Q: The target is a bacterial protein containing an ABC-type transport auxiliary lipoprotein component domain. Its sequence, which may be only part of the protein, is: MMRKLAVPLAAAFLLAGCFSSTPAKRYFQIVALEQDAGTHPEIGRALYIEPVRVDPLYDDFRVIYRVSPFELKYYSTVFWAKKPSDLFREAMGQYLLRKEGFAQVTIDILQGDPDVVLRSNVRLVEEIDNPDVWFGRLAMDFEFFEFKSGTRLARHSFDRRLPLGSRKVQFLPSALSRILVEELDIAVGKLAGALLGK

The starting design is an 82-residue minibinder: MLEEIRKLPIDERYAALRALYAAWLGAFEDEESPEPDPETLEVLRELGELFASPDLSPESREIFQETVGAAFDYEYRYYIPQ

The two are predicted to dock like this:
């Protein structure tokens, strides 16, 4: 009598232990961080940022990670909050405005003719999952053009990686954000050198 | 322990705080990181103050970024009031 009631209760207890939740979906952004001091050289020009071009392999909402030189994978539950082209354009616009080198920064050409145009290309954006250390990797090209003449004023290309500090994808956006703003600082410095130092 | 660290020259203090933070990060390998405890929050706050200091050497900044900088950039912004 009591042993038969105990068996159903034990079975119910085991079945309750089989319930699991599906992993929640996570959506990441690229944002410039506030810890860095300083401003850009005063260029004083109006800047237009063109739509950012992204290599078709990486122009996807899914976050890409690399497990070997020959193998890429997509996260099933980790996404960019926007398409990479919009993600980078917005992050760059907000950062460049905050650093105060340009008199105006816009993504809308209808607000009047700019003085300088920024053309950008994302060649790759990924996580690298080496056995002991995970990295964020970003490769881009930046080109600045004089709007009226179409003359290229400066260019900067890079391919960098930074450790995540832990084997956790949640640190990928901050690694990429750091690479982006540091390399953009170099690009702006090259532009300032071309315009102000001749 | 933090009181003794605060007596160190800026670059040694930064390195000691970096080591404490790295140890906390390493405790949760392959798991979702928990919310930092009060001592770790204080480490994050002090790292943020020292990173902004003009007296911190470029070498100390580089070592930090090449180790725990990305994790710090995430957690500082998320947990430390701006």

What site does it face?

A: The site centres on target residues Leu162 to Arg178, which run from a strand through a loop into a helix. It mixes hydrophobic side chains, such as Leu164 and Phe171, with the basic Arg167, Lys168 and Arg178. The target's Arg26 and Leu33 lie alongside. All structures and binding outcomes here are computer predictions, with no measurements behind them.

Q: Each round is compared with the parent, the best design so far. What happens with Glu66Phe and Ala71Trp?

A: Both sit in binder helix 4. Glu66 grazes target Leu162 and Pro163, while Ala71 rests against target Phe171 and shares a backbone hydrogen bond with Leu164. The variant ranks far worse, and the model cannot place it reliably. Tryptophan may be too large for the alanine's space, though the two substitutions are not separated.

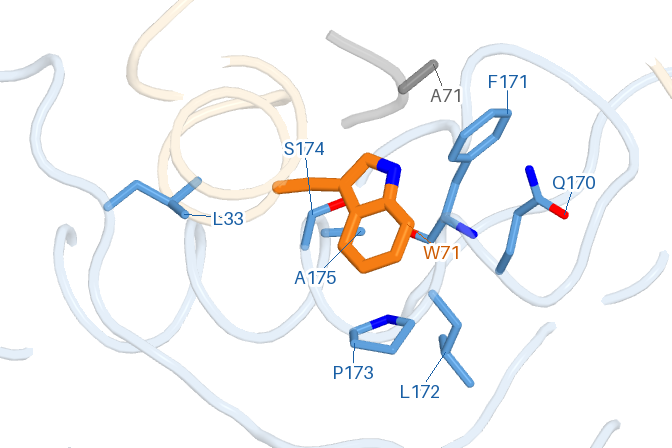
Ala71Trp is overlaid on the parent's pose near target Phe171 and Ser174, with the old side chain gray, the new one orange and target residues blue. In every panel, a dashed line is a polar contact in that particular model; the discussion ignores those that don't recur across predictions.

Q: What about Ser33Trp with Glu66Ile?

A: Binder Ser33, in a loop, only brushes target Lys168, Gln170 and Phe171, and Glu66 has its light contact with the target strand. This pair scores far below the parent, with no dependable binding arrangement. Both replace polar residues with hydrophobic ones, but such faint original contacts do not explain so large a drop.

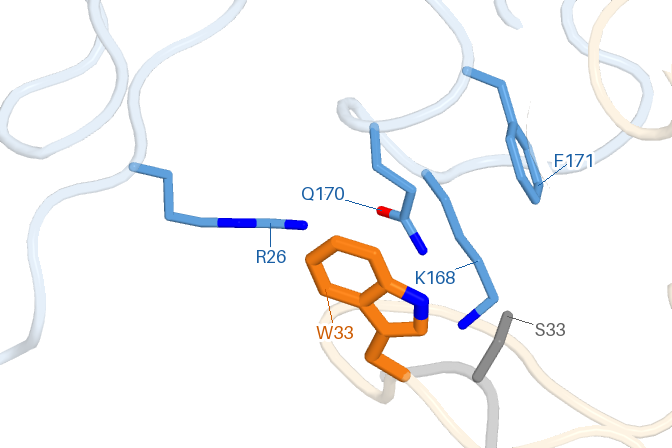
Ser33Trp is shown with target Arg26, Lys168, Gln170 and Phe171.

Q: And Glu75Arg with Arg77Ile?

A: In binder helix 4, Glu75 lies against target Phe171, and Arg77 skims target Ala32, Leu33 and Glu34. The variant is predicted to bind far worse, and its placement is uncertain. Turning an acid into a base near a basic site could be costly, although either substitution may be responsible.

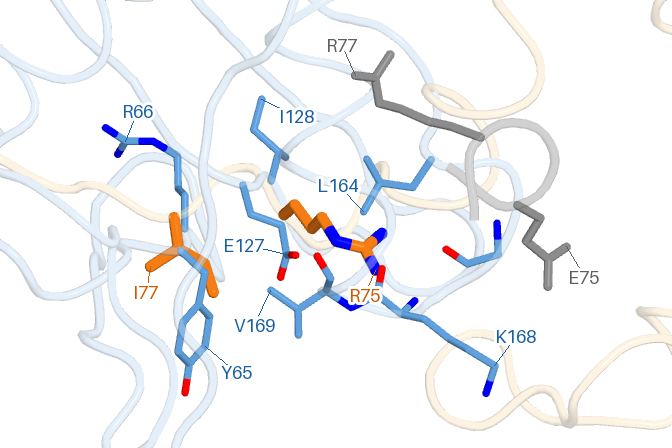
Glu75Arg and Arg77Ile are overlaid on the parent's pose, with target residues including Leu164, Ser166 and Lys168.

Q: What does Phe51Arg do on its own?

A: Phe51, in binder helix 3, leans on target Gln35. The variant ranks better and becomes the parent. The new arginine sits near target Arg178, a pairing of like charges, so the contacts do not account for the gain. Perhaps this position simply suits a polar side chain more than an aromatic ring.

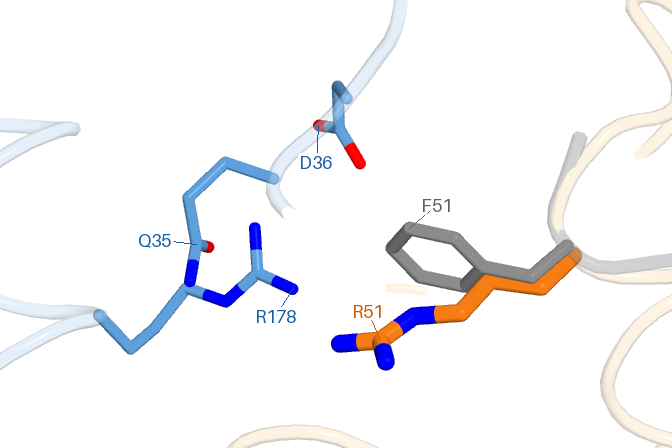
Phe51Arg is shown with target Gln35, Asp36 and Arg178.

Q: With Arg51 carried forward, how do Leu25Tyr and Glu75Arg fare?

A: Leu25, in binder helix 2, and Glu75 both touch target Phe171. The result scores far below the parent and cannot be docked with confidence. Glu75Arg has now appeared in two poor pairs, which casts suspicion on it, but a bulkier residue at position 25 could also disturb the fit around the target's ring.

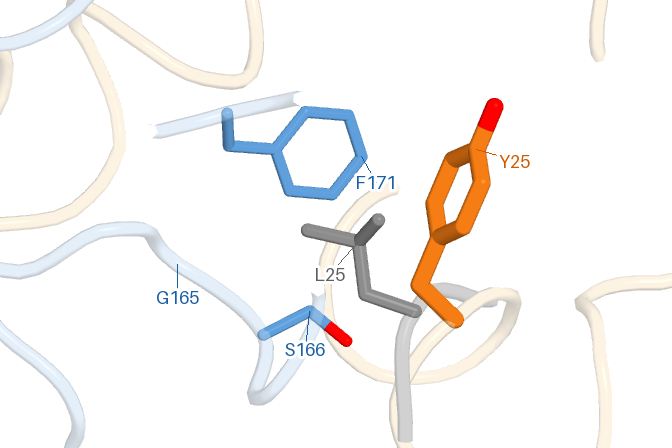
Leu25Tyr is overlaid on the parent's pose beside target Gly165, Ser166 and Phe171.

Q: What comes of Tyr74Lys?

A: Tyr74, in binder helix 4, presses against target Gln170 and Phe171. This single substitution ranks far worse, leaving no trustworthy picture of the complex. Lysine lacks the broad ring that probably helps cover Phe171, and it brings positive charge to an already basic surface.

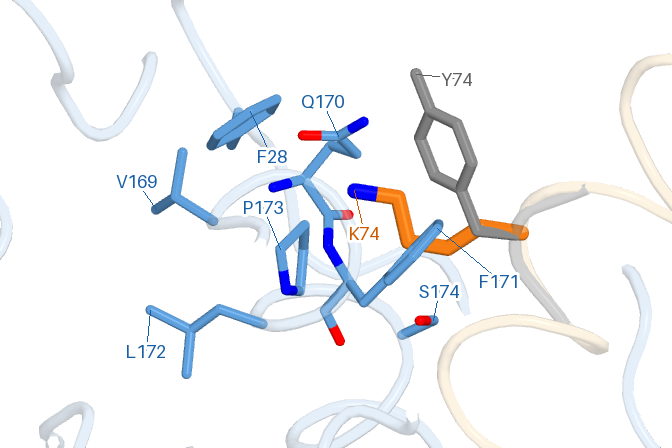
Tyr74Lys is overlaid on the parent's pose near target Phe28, Gln170 and Phe171.

Q: And Ala71Met together with Tyr74His?

A: Binder Ala71 and Tyr74 both meet target Phe171, with Ala71 also bonded to the backbone of target Leu164. Predicted binding is far worse, and the binder's position is unresolved. Methionine may crowd the close backbone approach, or histidine may offer too little hydrophobic surface. This round cannot tell which.

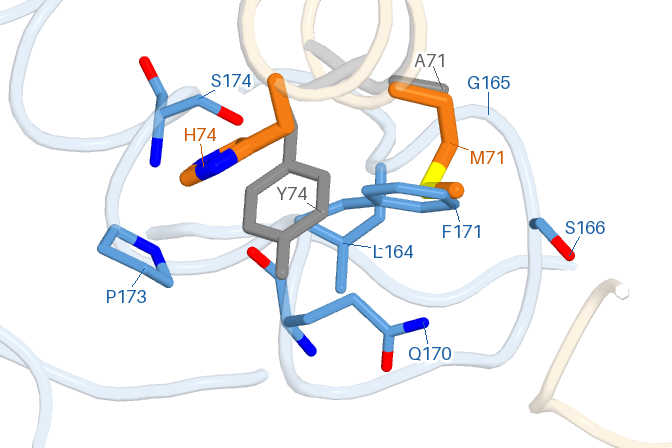
Ala71Met and Tyr74His are overlaid on the parent's pose near target Leu164, Gln170 and Phe171.

Q: How does Glu75Tyr compare?

A: Binder Glu75 contacts target Phe171, and the tyrosine variant ranks worse. Tyr75 still reaches that ring, but other contacts change. Binder Glu29 loses its salt bridge, hydrogen bond and packing with target Arg167, and binder Arg77 comes near the like charge of target Arg98. Those changes seem to outweigh a new backbone hydrogen bond from binder Glu32 to target Gln170.

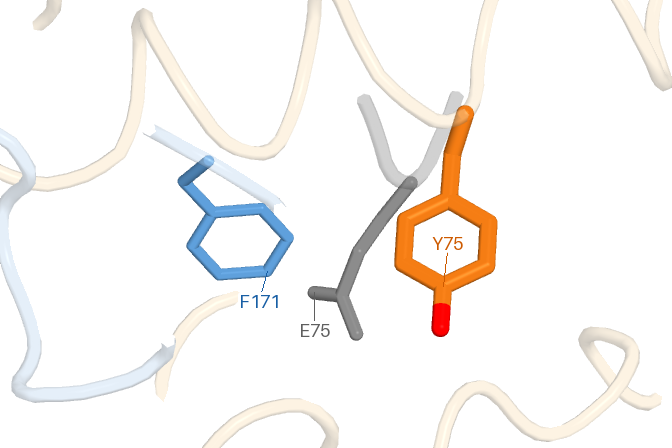
Glu75Tyr is shown with target Phe171.

Q: What about Glu29Asp?

A: Glu29, in the binder's loop, lies along target Ser166 and Arg167, hydrogen bonding to both and forming a salt bridge with the arginine. The variant ranks about level with the parent, so Glu29 stays. Aspartate keeps the Arg167 interactions and drops those with Ser166, suggesting that Arg167 is the more important partner and that either acid can reach it.

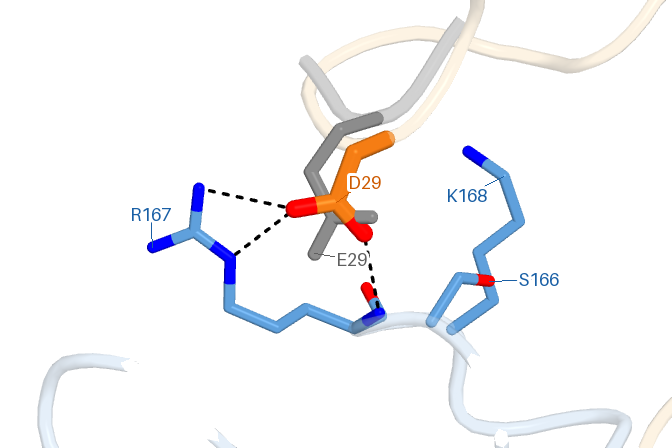
Glu29Asp is shown with target Ser166, Arg167 and Lys168.

Q: What happens when Ser33Asp is paired with Arg51Asn?

A: In this parent, binder Ser33 touches and hydrogen bonds to target Lys168, while Arg51 sits close to target Arg178. The pair scores above the parent, and both substitutions are kept. Asp33 makes only glancing contact with target Arg26 and Gln170, Asn51 has no lasting partner, and binder Asp30 loses a salt bridge to target Arg167. The gain may come from relieving repulsion and making the binder more negative opposite a basic site, but neither substitution can be credited alone.

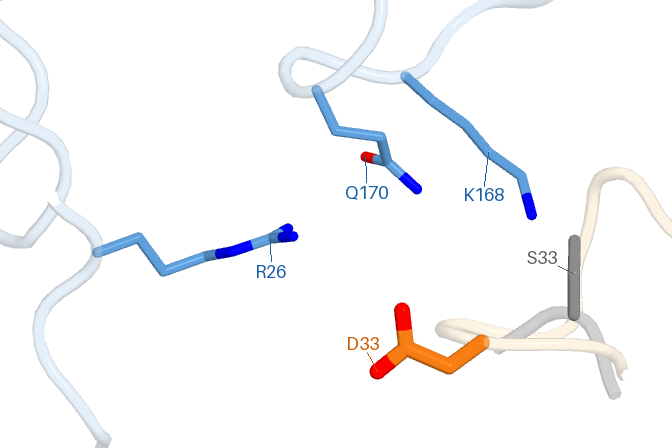
Ser33Asp is shown with target Arg26, Lys168 and Gln170.

Q: On that parent, what is the effect of Phe28Asn?

A: Binder Phe28, in helix 2, makes a backbone hydrogen bond to target Lys168. The variant is predicted to bind better and takes over as parent. Asn28 keeps that bond, while target Arg26 gains packing from binder Glu32 and a hydrogen bond from binder Tyr74. The benefit looks indirect: removing the ring may let the neighbouring loop settle differently.

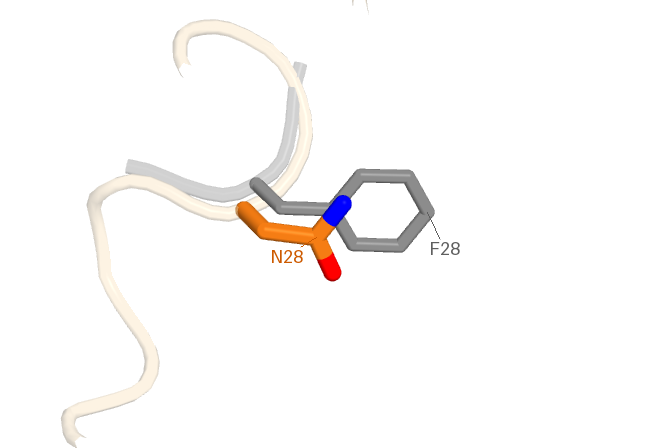
Phe28Asn is shown on the binder, with no target residue near enough to be drawn.

Q: How does Glu32Tyr fare?

A: Binder Glu32, in the loop, lies against target Arg26 in a salt bridge and makes a backbone hydrogen bond to target Gln170. The substitution ranks far worse. Tyrosine still touches Arg26 and hydrogen bonds to it, but the charge pairing is gone. So are the hydrogen bonds from binder Tyr74 to Arg26 and from binder Glu29 to the backbone of target Arg167. An acid here probably anchors the surrounding network.

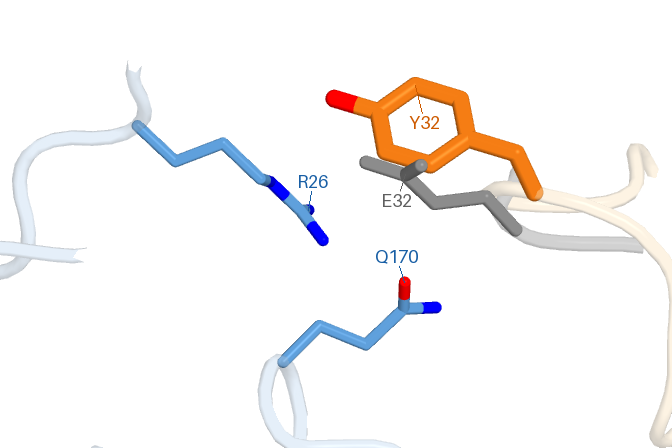
Glu32Tyr is shown with target Arg26 and Gln170.

Q: And Arg45Glu with Ala52Asn?

A: Both lie in binder helix 3, and neither original residue has a consistent target contact. The variant scores far below the parent. Glu45 finds no steady partner and Asn52 just reaches target Gln35, yet the binder shifts. Its Glu32 loses hold of target Arg26, and its Glu29 loses the hydrogen bond to target Arg167. Those losses may explain the drop, though the local contacts do not explain the shift.

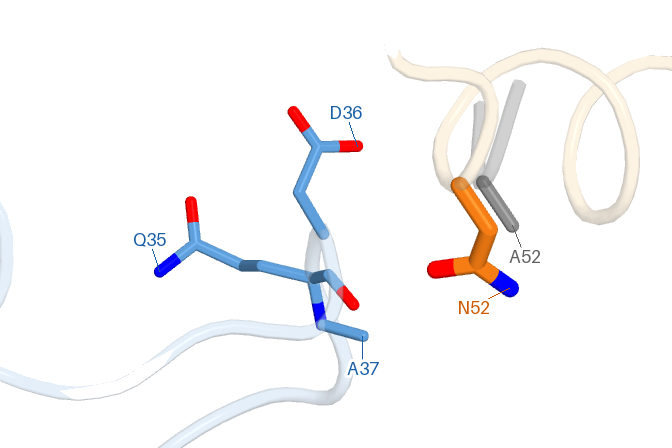
Ala52Asn is shown with target Gln35, Asp36 and Ala37.

Q: What do Leu25Gln and Tyr74Asp do?

A: Binder Leu25 and Tyr74 both sit against target Phe171, and Tyr74 also contacts target Gln170 and hydrogen bonds to Arg26. The pair is predicted to bind far worse, with no reliable complex emerging. Both substitutions strip hydrophobic surface from around Phe171. Together with Tyr74Lys, this hints that position 74 needs its ring more than a charge of either sign.

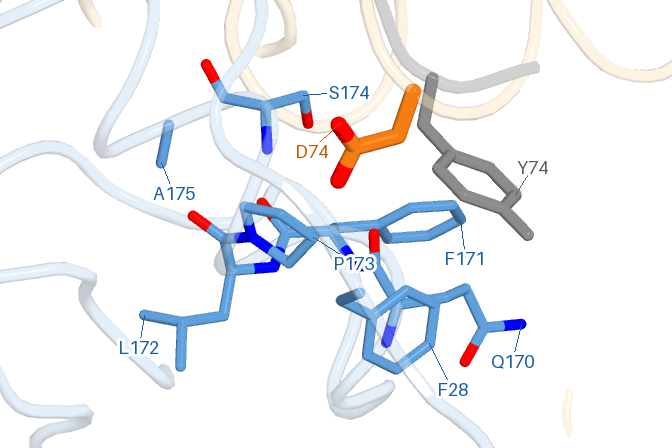
Tyr74Asp is overlaid on the parent's pose near target Phe28, Gln170 and Phe171.

Q: What about Arg61Asn with Ala71Phe?

A: In binder helix 4, Arg61 has no stable contact with the target, while Ala71 still meets target Leu164 and Phe171. The variant ranks far worse and cannot be placed with any certainty. Every larger residue tried at position 71 accompanies a steep fall, which suggests a tight space, although each comes with a second substitution.

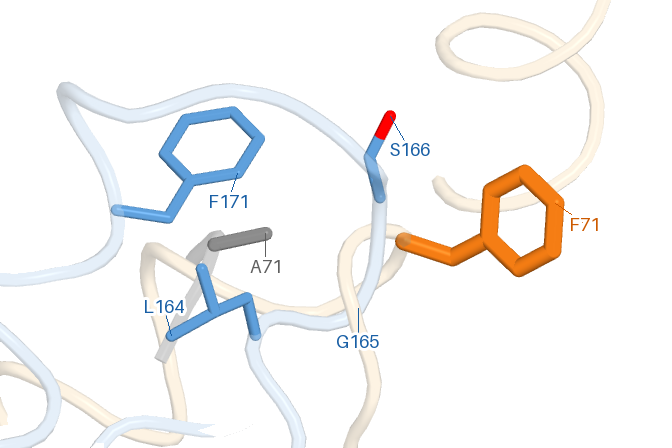
Ala71Phe is overlaid on the parent's pose beside target Leu164, Gly165, Ser166 and Phe171.

Q: Which design ranks best overall?

A: The one carrying Phe28Asn, Ser33Asp and Phe51Asn relative to the start. It is predicted to bind far better than the starting design, with a confidently modelled interface in which Asp33 forms a salt bridge with target Arg26. Its sequence is: MLEEIRKLPIDERYAALRALYAAWLGANEDEEDPEPDPETLEVLRELGELNASPDLSPESREIFQETVGAAFDYEYRYYIPQ

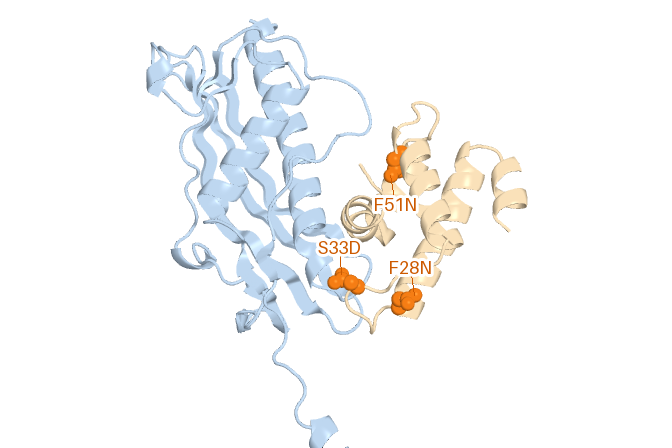
The whole final complex shows the target in pale blue and the binder in pale orange, with side chains that differ from the start as orange spheres.

Q: What does this target want from a binder?

A: The predictions favor a close fit around target Phe171, supplied by binder Leu25, Ala71, Tyr74 and Glu75. Tyrosine at 74 and glutamate at 75 have support from single substitutions, while leucine at 25 and a small residue at 71 are inferred from pairs. Nearby, binder Ala70 nestles against target Leu164 and Ala175.

Around that centre, they favor acids facing the target's arginines: glutamate or aspartate at binder position 29 for Arg167, Glu32 and Asp33 for Arg26, and Asp73, never varied here, for Arg178. The best design has small polar asparagines in place of phenylalanines at binder positions 28 and 51.

They weigh against bulk at position 71, positive charge beside target Phe171 and loss of the acid at 32. Even substitutions away from the contacts call for care, since they can shift the modelled binder and break its salt bridges.